Side-chain requirements for a minibinder against a Herminiimonas fimbrial protein

A surface of β-strands and loops poses a mixed chemical problem: a binder must cover exposed nonpolar side chains while finding partners for the polar groups it removes from water. Such a site, on a fimbrial protein from Herminiimonas sp. KBW02, was the target of a 67-residue minibinder. All structures and binding outcomes described here came from computation rather than experiment.

Target sequence: MKKVLLMASVAGLACMSINAAQAATGTVNFTGSISASTCVVSAGGAGANPTVTLPSVAKDELKAVGAVAGRMPFGFQLTGCLMDDPGGAPAPVKKVGTHFEGGGNVTSNGRLKTTLTGVELQILNYGDTTPVMLGADVASQNIHYFDINTTAGTANLQYWVEYYAAAANPAPGALTSSVVYSLIYP

Starting binder sequence: EPDIAAALNAMGIPATWERVGEDADGRPLWNLYADIPEDDPDADDLEEAIRSLARHYLGIDVEIRRR

Modelled complex:
């Protein structure tokens, strides 16, 4: 009895000798901000739901896969951009861009399918004519940003759209498509 | 039946059409007054695309004024 209790006490003390002190492994730092910058699409322009009409093109312009035709400029006029910065310092240069969201018409290649089989629409950045990867996240869409005119509270977002042959020799016909977009502020 | 002037206005480039007459080949000639900013990064490409669109799809020749 006493020898078993002493062995249990020594084993218990060995267990109780576990170092309870444990240093913190590290610190996670969080930073962030809430932006007061917002714009609305002008009713005086094409409105928030614009219709872009592309030219009628000959089927032979879209004969080979990857052929493009009918490139048309389009864009959004923004007004009422709120530029208040409650921090009391001079406001930084404000920018705005378009995020073209995923949806039923957005292909895995970042183009729009249309109601005409084998014909897609491609959106390009104005300025360098690089493709916008429609439906990709913000970091992967190749979003270009535009300066907000802080005096007028306005901005103009500018793009190209074109037909893209996703299949060889697509049949002629009328087509439609659409894409949802959101305004984003870097 | 695209309207190039309407498209330019919608993207913030003031634009209007004016019929001038015909070119030397008898093709309809239009002025397109487009106030393209002088610092527009795509100004030359935009002008060429408008001329190509007008010629190939609308069957017209255009003169573009830009700023």
């Amino acid at each position: 009895m006493k020898k078993v209790l002493l062995m249990a006490s020594v084993a218990g003390l060995a267990c109780m000798s576990i170092n309870a002190a444990q240093a913190a492994t590290g610190t996670v730092n969080f930073t962030g901000s809430i932006s007061a910058s917002t714009c609305v699409v002008s009713a005086g322009g094409a409105g928030a739901n614009p219709t872009v009409t592309l030219p009628s093109v000959a089927k032979d312009e879209l004969k080979a896969v990857g052929a493009v035709a009918g490139r048309m400029p389009f864009g959004f006029q923004l007004t009422g951009c709120l530029m208040d910065d409650p921090g009391g310092a001079p406001a930084p240069v404000k920018k705005v861009g378009t995020h073209f969201e995923g949806g039923g018409n957005v292909t895995s290649n970042g183009r729009l399918k249309t109601t005409l089989t084998g014909v897609e629409l491609q959106i390009l950045n104005y300025g360098d004519t690089t493709p916008v990867m429609l439906g990709a996240d913000v970091a992967s869409q190749n979003i270009h940003y535009f300066d907000i005119n802080t005096t007028a509270g306005t901005a103009n977002l500018q793009y190209w759209v074109e037909y893209y042959a996703a299949a060889a020799n697509p049949a002629p016909g009328a087509l439609t498509s659409s894409v949802v977009y959101s305004l984003i502020y870097p | 039946e695209p309207d190039i002037a309407a498209a330019l206005n919608a993207m913030g480039i003031p634009a209007t059409w004016e019929r001038v007459g015909e070119d030397a080949d008898g093709r309809p000639l239009w002025n397109l007054y487009a106030d393209i900013p002088e610092d527009d990064p795509d100004a030359d490409d935009l002008e060429e695309a408008i001329r190509s669109l007008a010629r190939h799809y609308l069957g017209i020749d255009v003169e573009i004024r830009r700023r």

In the starting model, M11 in the binder's first helix lay against target P73, Y126 and Q158. Binder loop residues D40, P41 and D42 gathered around target Y126 and G127, while the second helix ran from target W160 toward P55. Each variant was made from, and compared with, the best design so far.

Variant 1. G12H was combined with L53K. Binder G12, in a loop, had grazed target Q77 and N156, and L53, in the second helix, had rested on target P55. The result was a much poorer predicted binder and was discarded. It could not be placed reliably on the target, so its contacts were unknown. Crowding at the former glycine or a charge beside the proline might have been responsible, but the changes were not separated.

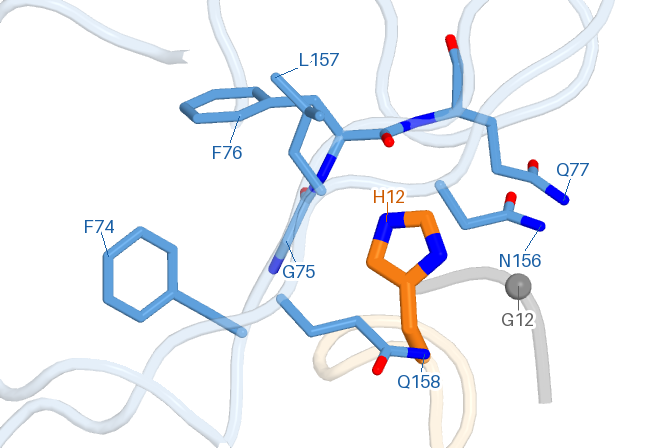
G12H, with the variant laid onto the earlier pose, showing the old side chain in gray, the new one in orange, and target residues including Q77, N156 and Q158 in blue. Each close-up shows one of several predicted models, with close polar atoms joined by dashes; only those that persist from model to model count as bonds in the text.

Variant 2. D3M replaced a first-helix aspartate that had only brushed target M72. This gave a poorer predicted binder, and the aspartate stayed. The methionine reached target P55 and M72, but binder P2 lost its contacts with those residues and with L54. The new side chain therefore seemed to compete with its neighbor for surface that was already covered.

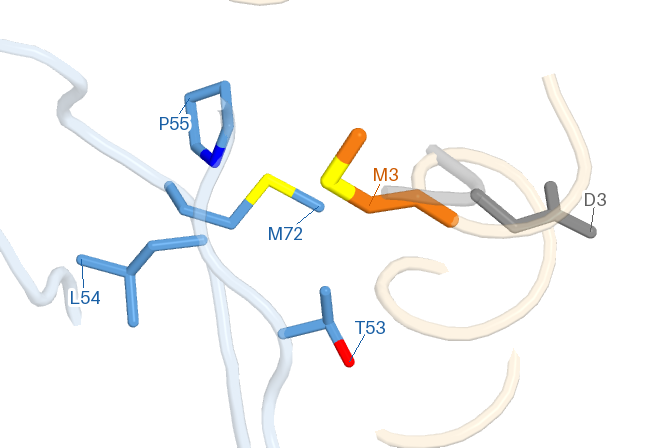
D3M beside target T53, L54, P55 and M72.

Variant 3. A10E altered a first-helix alanine in marginal contact with target A46, G75, F76 and Q77. The variant was a poorer predicted binder and was set aside. The glutamate lay against target G45 and A46 and hydrogen-bonded to the A46 backbone, which may not have repaid the cost of partly dehydrating a carboxylate.

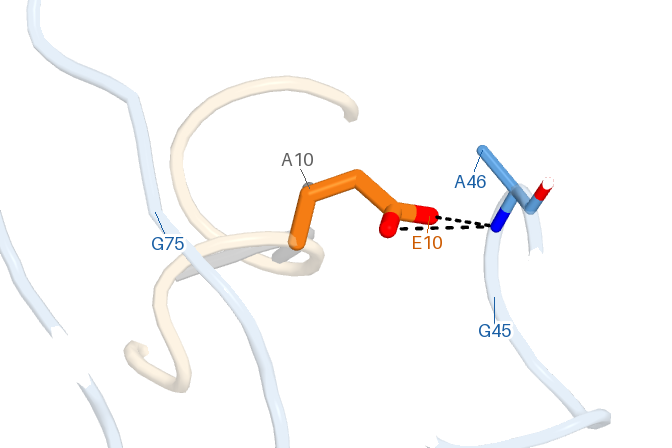
A10E with target G45, A46 and G75.

Variant 4. D45E lengthened an acidic side chain in the second helix that had scarcely reached target W160. A better predicted binder resulted, and the change was carried forward. E45 formed a salt bridge with target R71 and leaned against W160, while binder P41 and D42 gained contact with target Y126 and W160, respectively. The extra methylene probably let the same charge reach the arginine while offering more carbon to the indole ring.

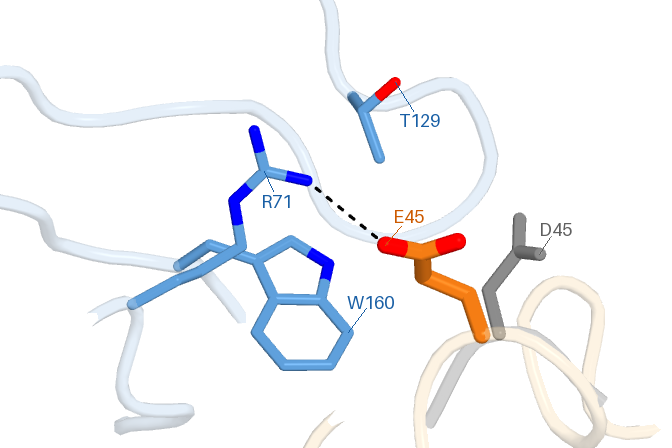
D45E near target R71, T129 and W160.

Variant 5. G59I put a branched side chain at a binder loop position with no persistent target contact. This was a better predicted binder and became the best design so far. The isoleucine made no lasting contact either. Elsewhere, binder I4 met target P73, H56 met target P55, and the A10 backbone hydrogen-bonded to target N156. Binder P2 left target P55 and M72, and N9 lost its backbone bond to target Q77. The benefit was presumably indirect, and the contacts did not reveal how it arose.

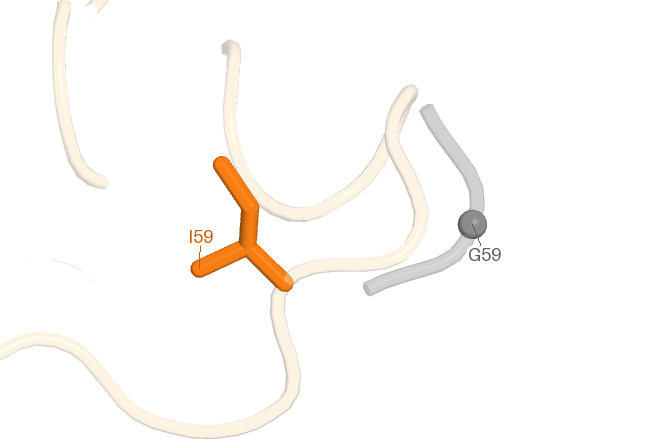
G59I, with the old binder laid onto the new pose and no target residue close enough to be drawn.

Variant 6. M11I replaced the methionine that lay across target P73, F74, Y126 and Q158 and made a backbone hydrogen bond to Q158. The design became a poorer predicted binder, so methionine was retained. Isoleucine kept the hydrogen bond but no longer packed against Q158. Binder A10 lost its backbone pairing with target Q77 and its bond to N156, while N9 and A10 formed other bonds to Q77. The shorter, β-branched side chain may have seated this helix differently against the strands.

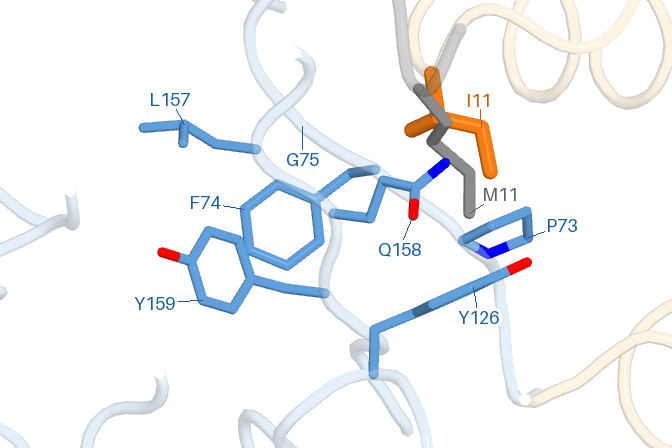
M11I among target P73, F74, Y126 and Q158.

Variant 7. Y57M removed a second-helix tyrosine that, at this stage, hydrogen-bonded to the backbone of target T53. Predicted binding was essentially unchanged, and the change was not adopted. Methionine found no stable partner on the target, suggesting that the tyrosine's hydrogen bond had contributed little.

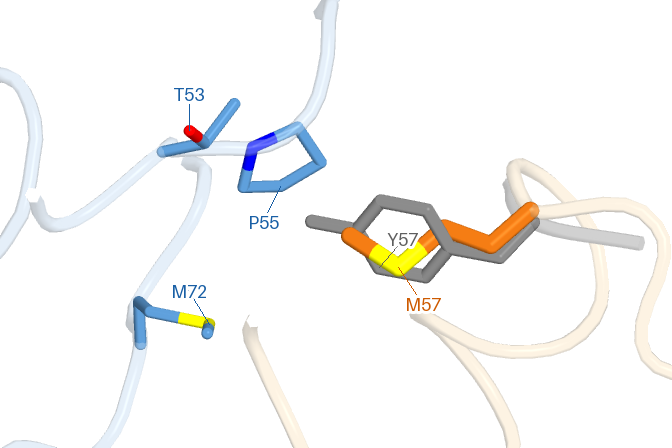
Y57M with target T53, P55 and M72.

Variant 8. M11I and Y57M were made together, replacing the methionine over target P73, F74, Y126 and Q158 and the tyrosine bonded to target T53. The pair produced a poorer predicted binder and was dropped. M57 again had no lasting contact, and the backbone bonds of binder N9 and A10 rearranged as in variant 6. The single changes pointed to M11I as the likely cause. Here I11 did pack against Q158, so loss of that contact could not explain both results.

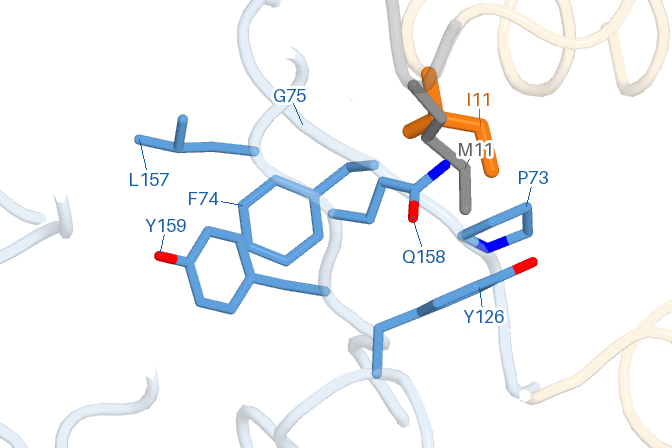
M11I in the variant also carrying Y57M, with target P73, F74, Y126 and Q158.

Variant 9. L53N and H56S placed small polar residues in the second helix, where L53 had touched target P55 and M72, and H56 had touched P55. The variant was a better predicted binder, and both changes were kept. N53 and S56 each still met P55, while contact with M72 passed from binder position 53 to Y57. This patch apparently did not require large side chains at 53 and 56, although neither change could be credited alone.

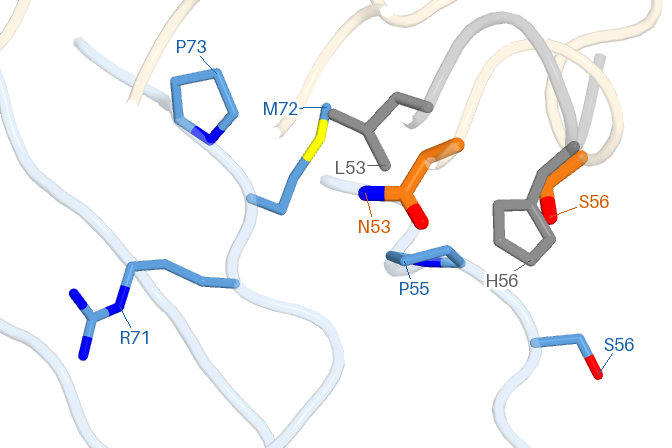
L53N and H56S near target P55, R71, M72 and P73.

Variant 10. L8Y introduced an aromatic ring into the first helix, where leucine had made only glancing contact with target P73. It yielded a much poorer predicted binder and was rejected. The tyrosine met target M72, and the binder shifted, bringing A7, M11 and I13 against target T53, V52 and P73, respectively. Binder D3 lost its hydrogen bond to target T53, I4 left M72, and A10 lost its backbone pairing with Q77. The ring was probably too bulky for the earlier arrangement.

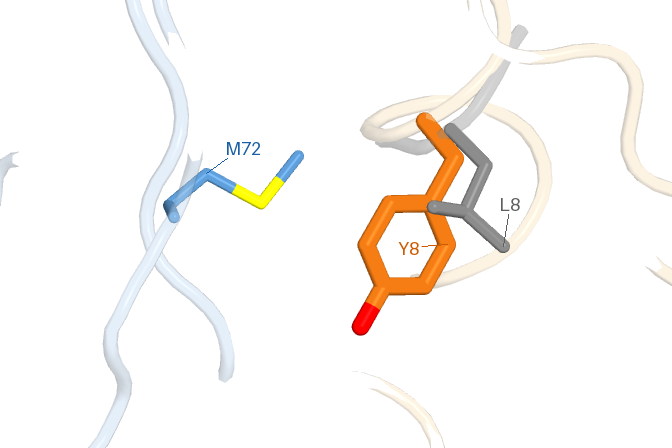
L8Y and target M72, with the old binder laid onto the new pose.

Variant 11. D42W replaced a loop aspartate that nestled against target Y126, G127 and W160 and hydrogen-bonded to W160 and the G127 backbone. The outcome was a far poorer predicted binder, and D42 remained. Tryptophan extended to target D128 and T129 and bonded to the Y126 and G127 backbones, but the hydrogen bond to W160 disappeared. Binder P41 also left Y126 and G127, and A49 left W160. Wider coverage by one residue seemed to come at the expense of its neighbors' fit.

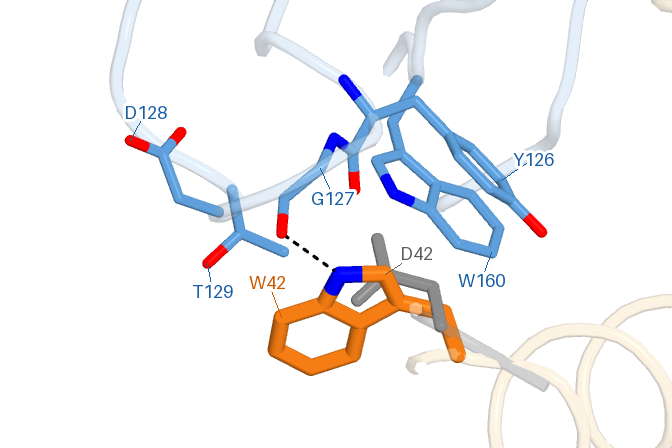
D42W with target Y126, G127, D128, T129 and W160.

Variant 12. D42H put a smaller ring in place of the same aspartate, between target Y126, G127 and W160. This variant was a poorer predicted binder and was not kept. Histidine touched those residues and bonded to the Y126 and G127 backbones, yet the W160 hydrogen bond and the contacts of binder P41 and A49 were lost again. Both replacements suggested that a compact carboxylate, able to accept a hydrogen bond from the indole NH, suited this position.

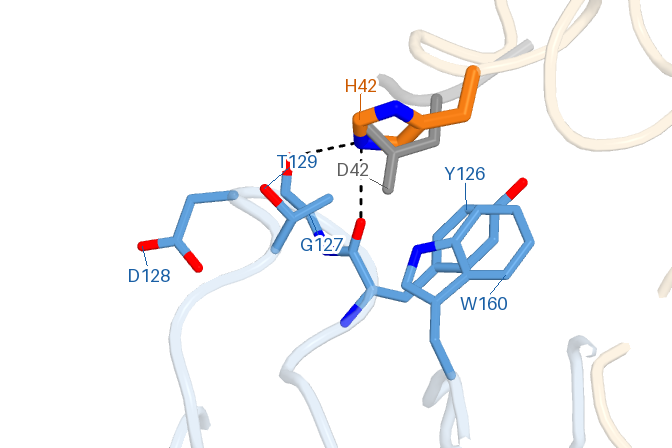
D42H beside target Y126, G127 and W160.

Variant 13. Y57M was paired with L58G. Binder Y57 had bonded to the target T53 backbone and touched M72, whereas loop residue L58 had no regular target contact. The design was neither a better nor a poorer predicted binder, and both changes were left out. M57 maintained contact with M72 and G58 had no steady partner, again implying that the tyrosine hydroxyl was dispensable.

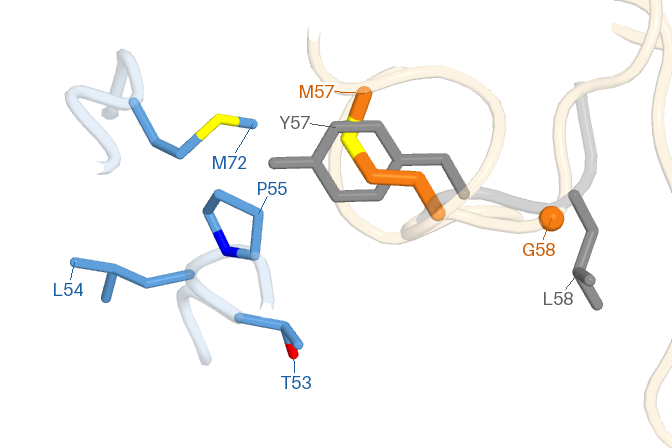
Y57M and L58G with target T53, L54, P55 and M72.

Variant 14. M11I was combined with L58G, altering the methionine against target P73, F74, Y126 and Q158 and a leucine without lasting target contact. This was a comparable predicted binder, so the best design so far stood. I11 touched P73 and F74 and made backbone hydrogen bonds to N156 and Q158. The bonds around binder A10 rearranged as before, D3 lost its bond to target T53, and binder N53 gained one to the target R71 backbone. That new bond, unavailable to the earlier L53 side chain, may have offset the cost of isoleucine, though an effect of L58G could not be excluded.

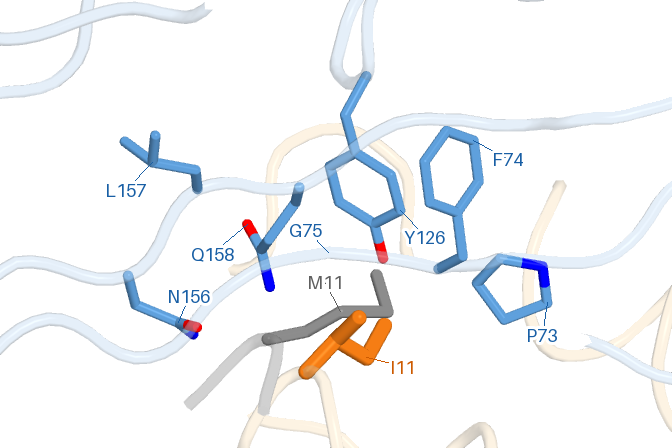
M11I in the variant also carrying L58G, with target P73, F74, Y126, N156 and Q158.

Variant 15. I4M and Y57A changed a first-helix isoleucine resting on target M72 and P73 and the tyrosine that met target T53 and M72. Predicted binding stayed about level, and neither change was taken forward. M4 covered the same residues as isoleucine, while A57 made no persistent contact. Binder D3 and A10 lost their bonds to target T53 and N156, and binder S56 left P55. These contacts may have been minor, unless the two changes compensated for each other.

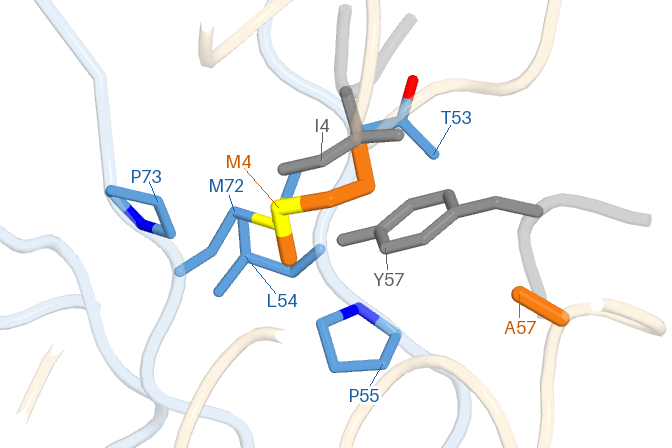
I4M and Y57A near target T53, P55, M72 and P73.

Variant 16. A7V enlarged a first-helix alanine that lightly touched target M72, P73, F74 and G75. Valine made the design a poorer predicted binder, and alanine was retained. V7 pressed against F74, and binder N53 gained contact with target M72. These gains did not explain the result, although a β-branched residue is less favorable in a helix and may have fitted awkwardly so near the strand.

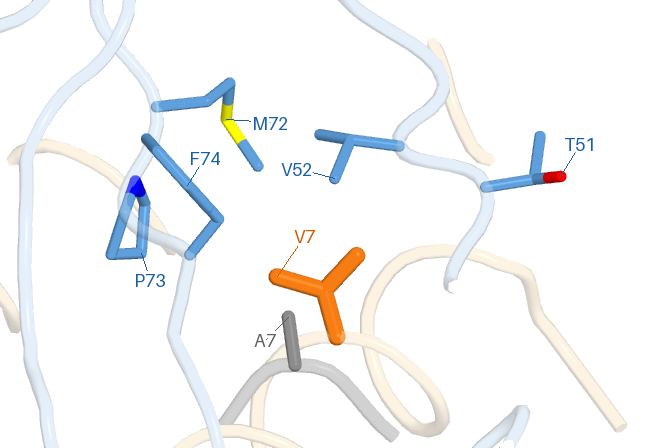
A7V with target T51, V52, M72, P73 and F74.

The best design overall was variant 9, which carried D45E, L53N, H56S and G59I. It was a far better predicted binder than the starting design, and its interface was modelled with confidence.

Final binder sequence: EPDIAAALNAMGIPATWERVGEDADGRPLWNLYADIPEDDPDADELEEAIRSNARSYLIIDVEIRRR

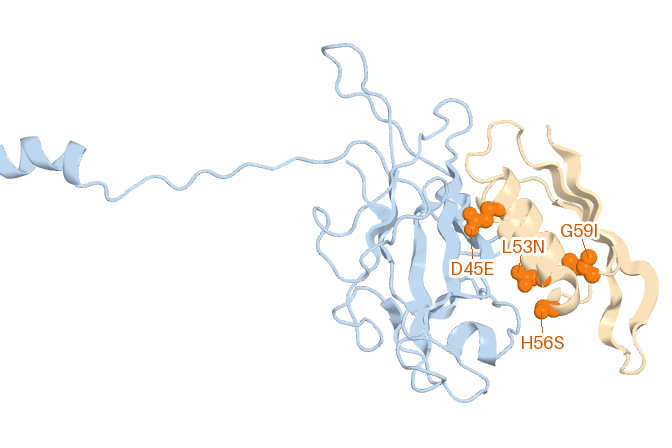
The whole final complex, with the target in pale blue, the binder in pale orange, and side chains that differ from the start as orange spheres.

Taken together, the predictions favored a first helix lying close to the target strands. This meant alanine at binder positions 7 and 10, with the A10 backbone paired to target Q77, and a nonpolar residue at 4 over target M72 and P73. Flexible methionine was the safer choice at 11, spanning target P73, F74, Y126 and Q158. Around target Y126 and W160, the models favored aspartate at 42 and a glutamate at 45 long enough to reach target R71, alongside binder D40, P41, L46 and A49, which were never varied.

Near target P55, asparagine at 53 and serine at 56 were favored as a pair, while positions 57 and 58 appeared permissive. Isoleucine was preferred to glycine at 59 despite lacking steady target contact. The predictions argued against rings at 8 or 42, methionine at 3, valine at 7, glutamate at 10, and G12H combined with L53K. Above all, they disfavored larger side chains that gained contacts of their own by displacing those of their neighbors.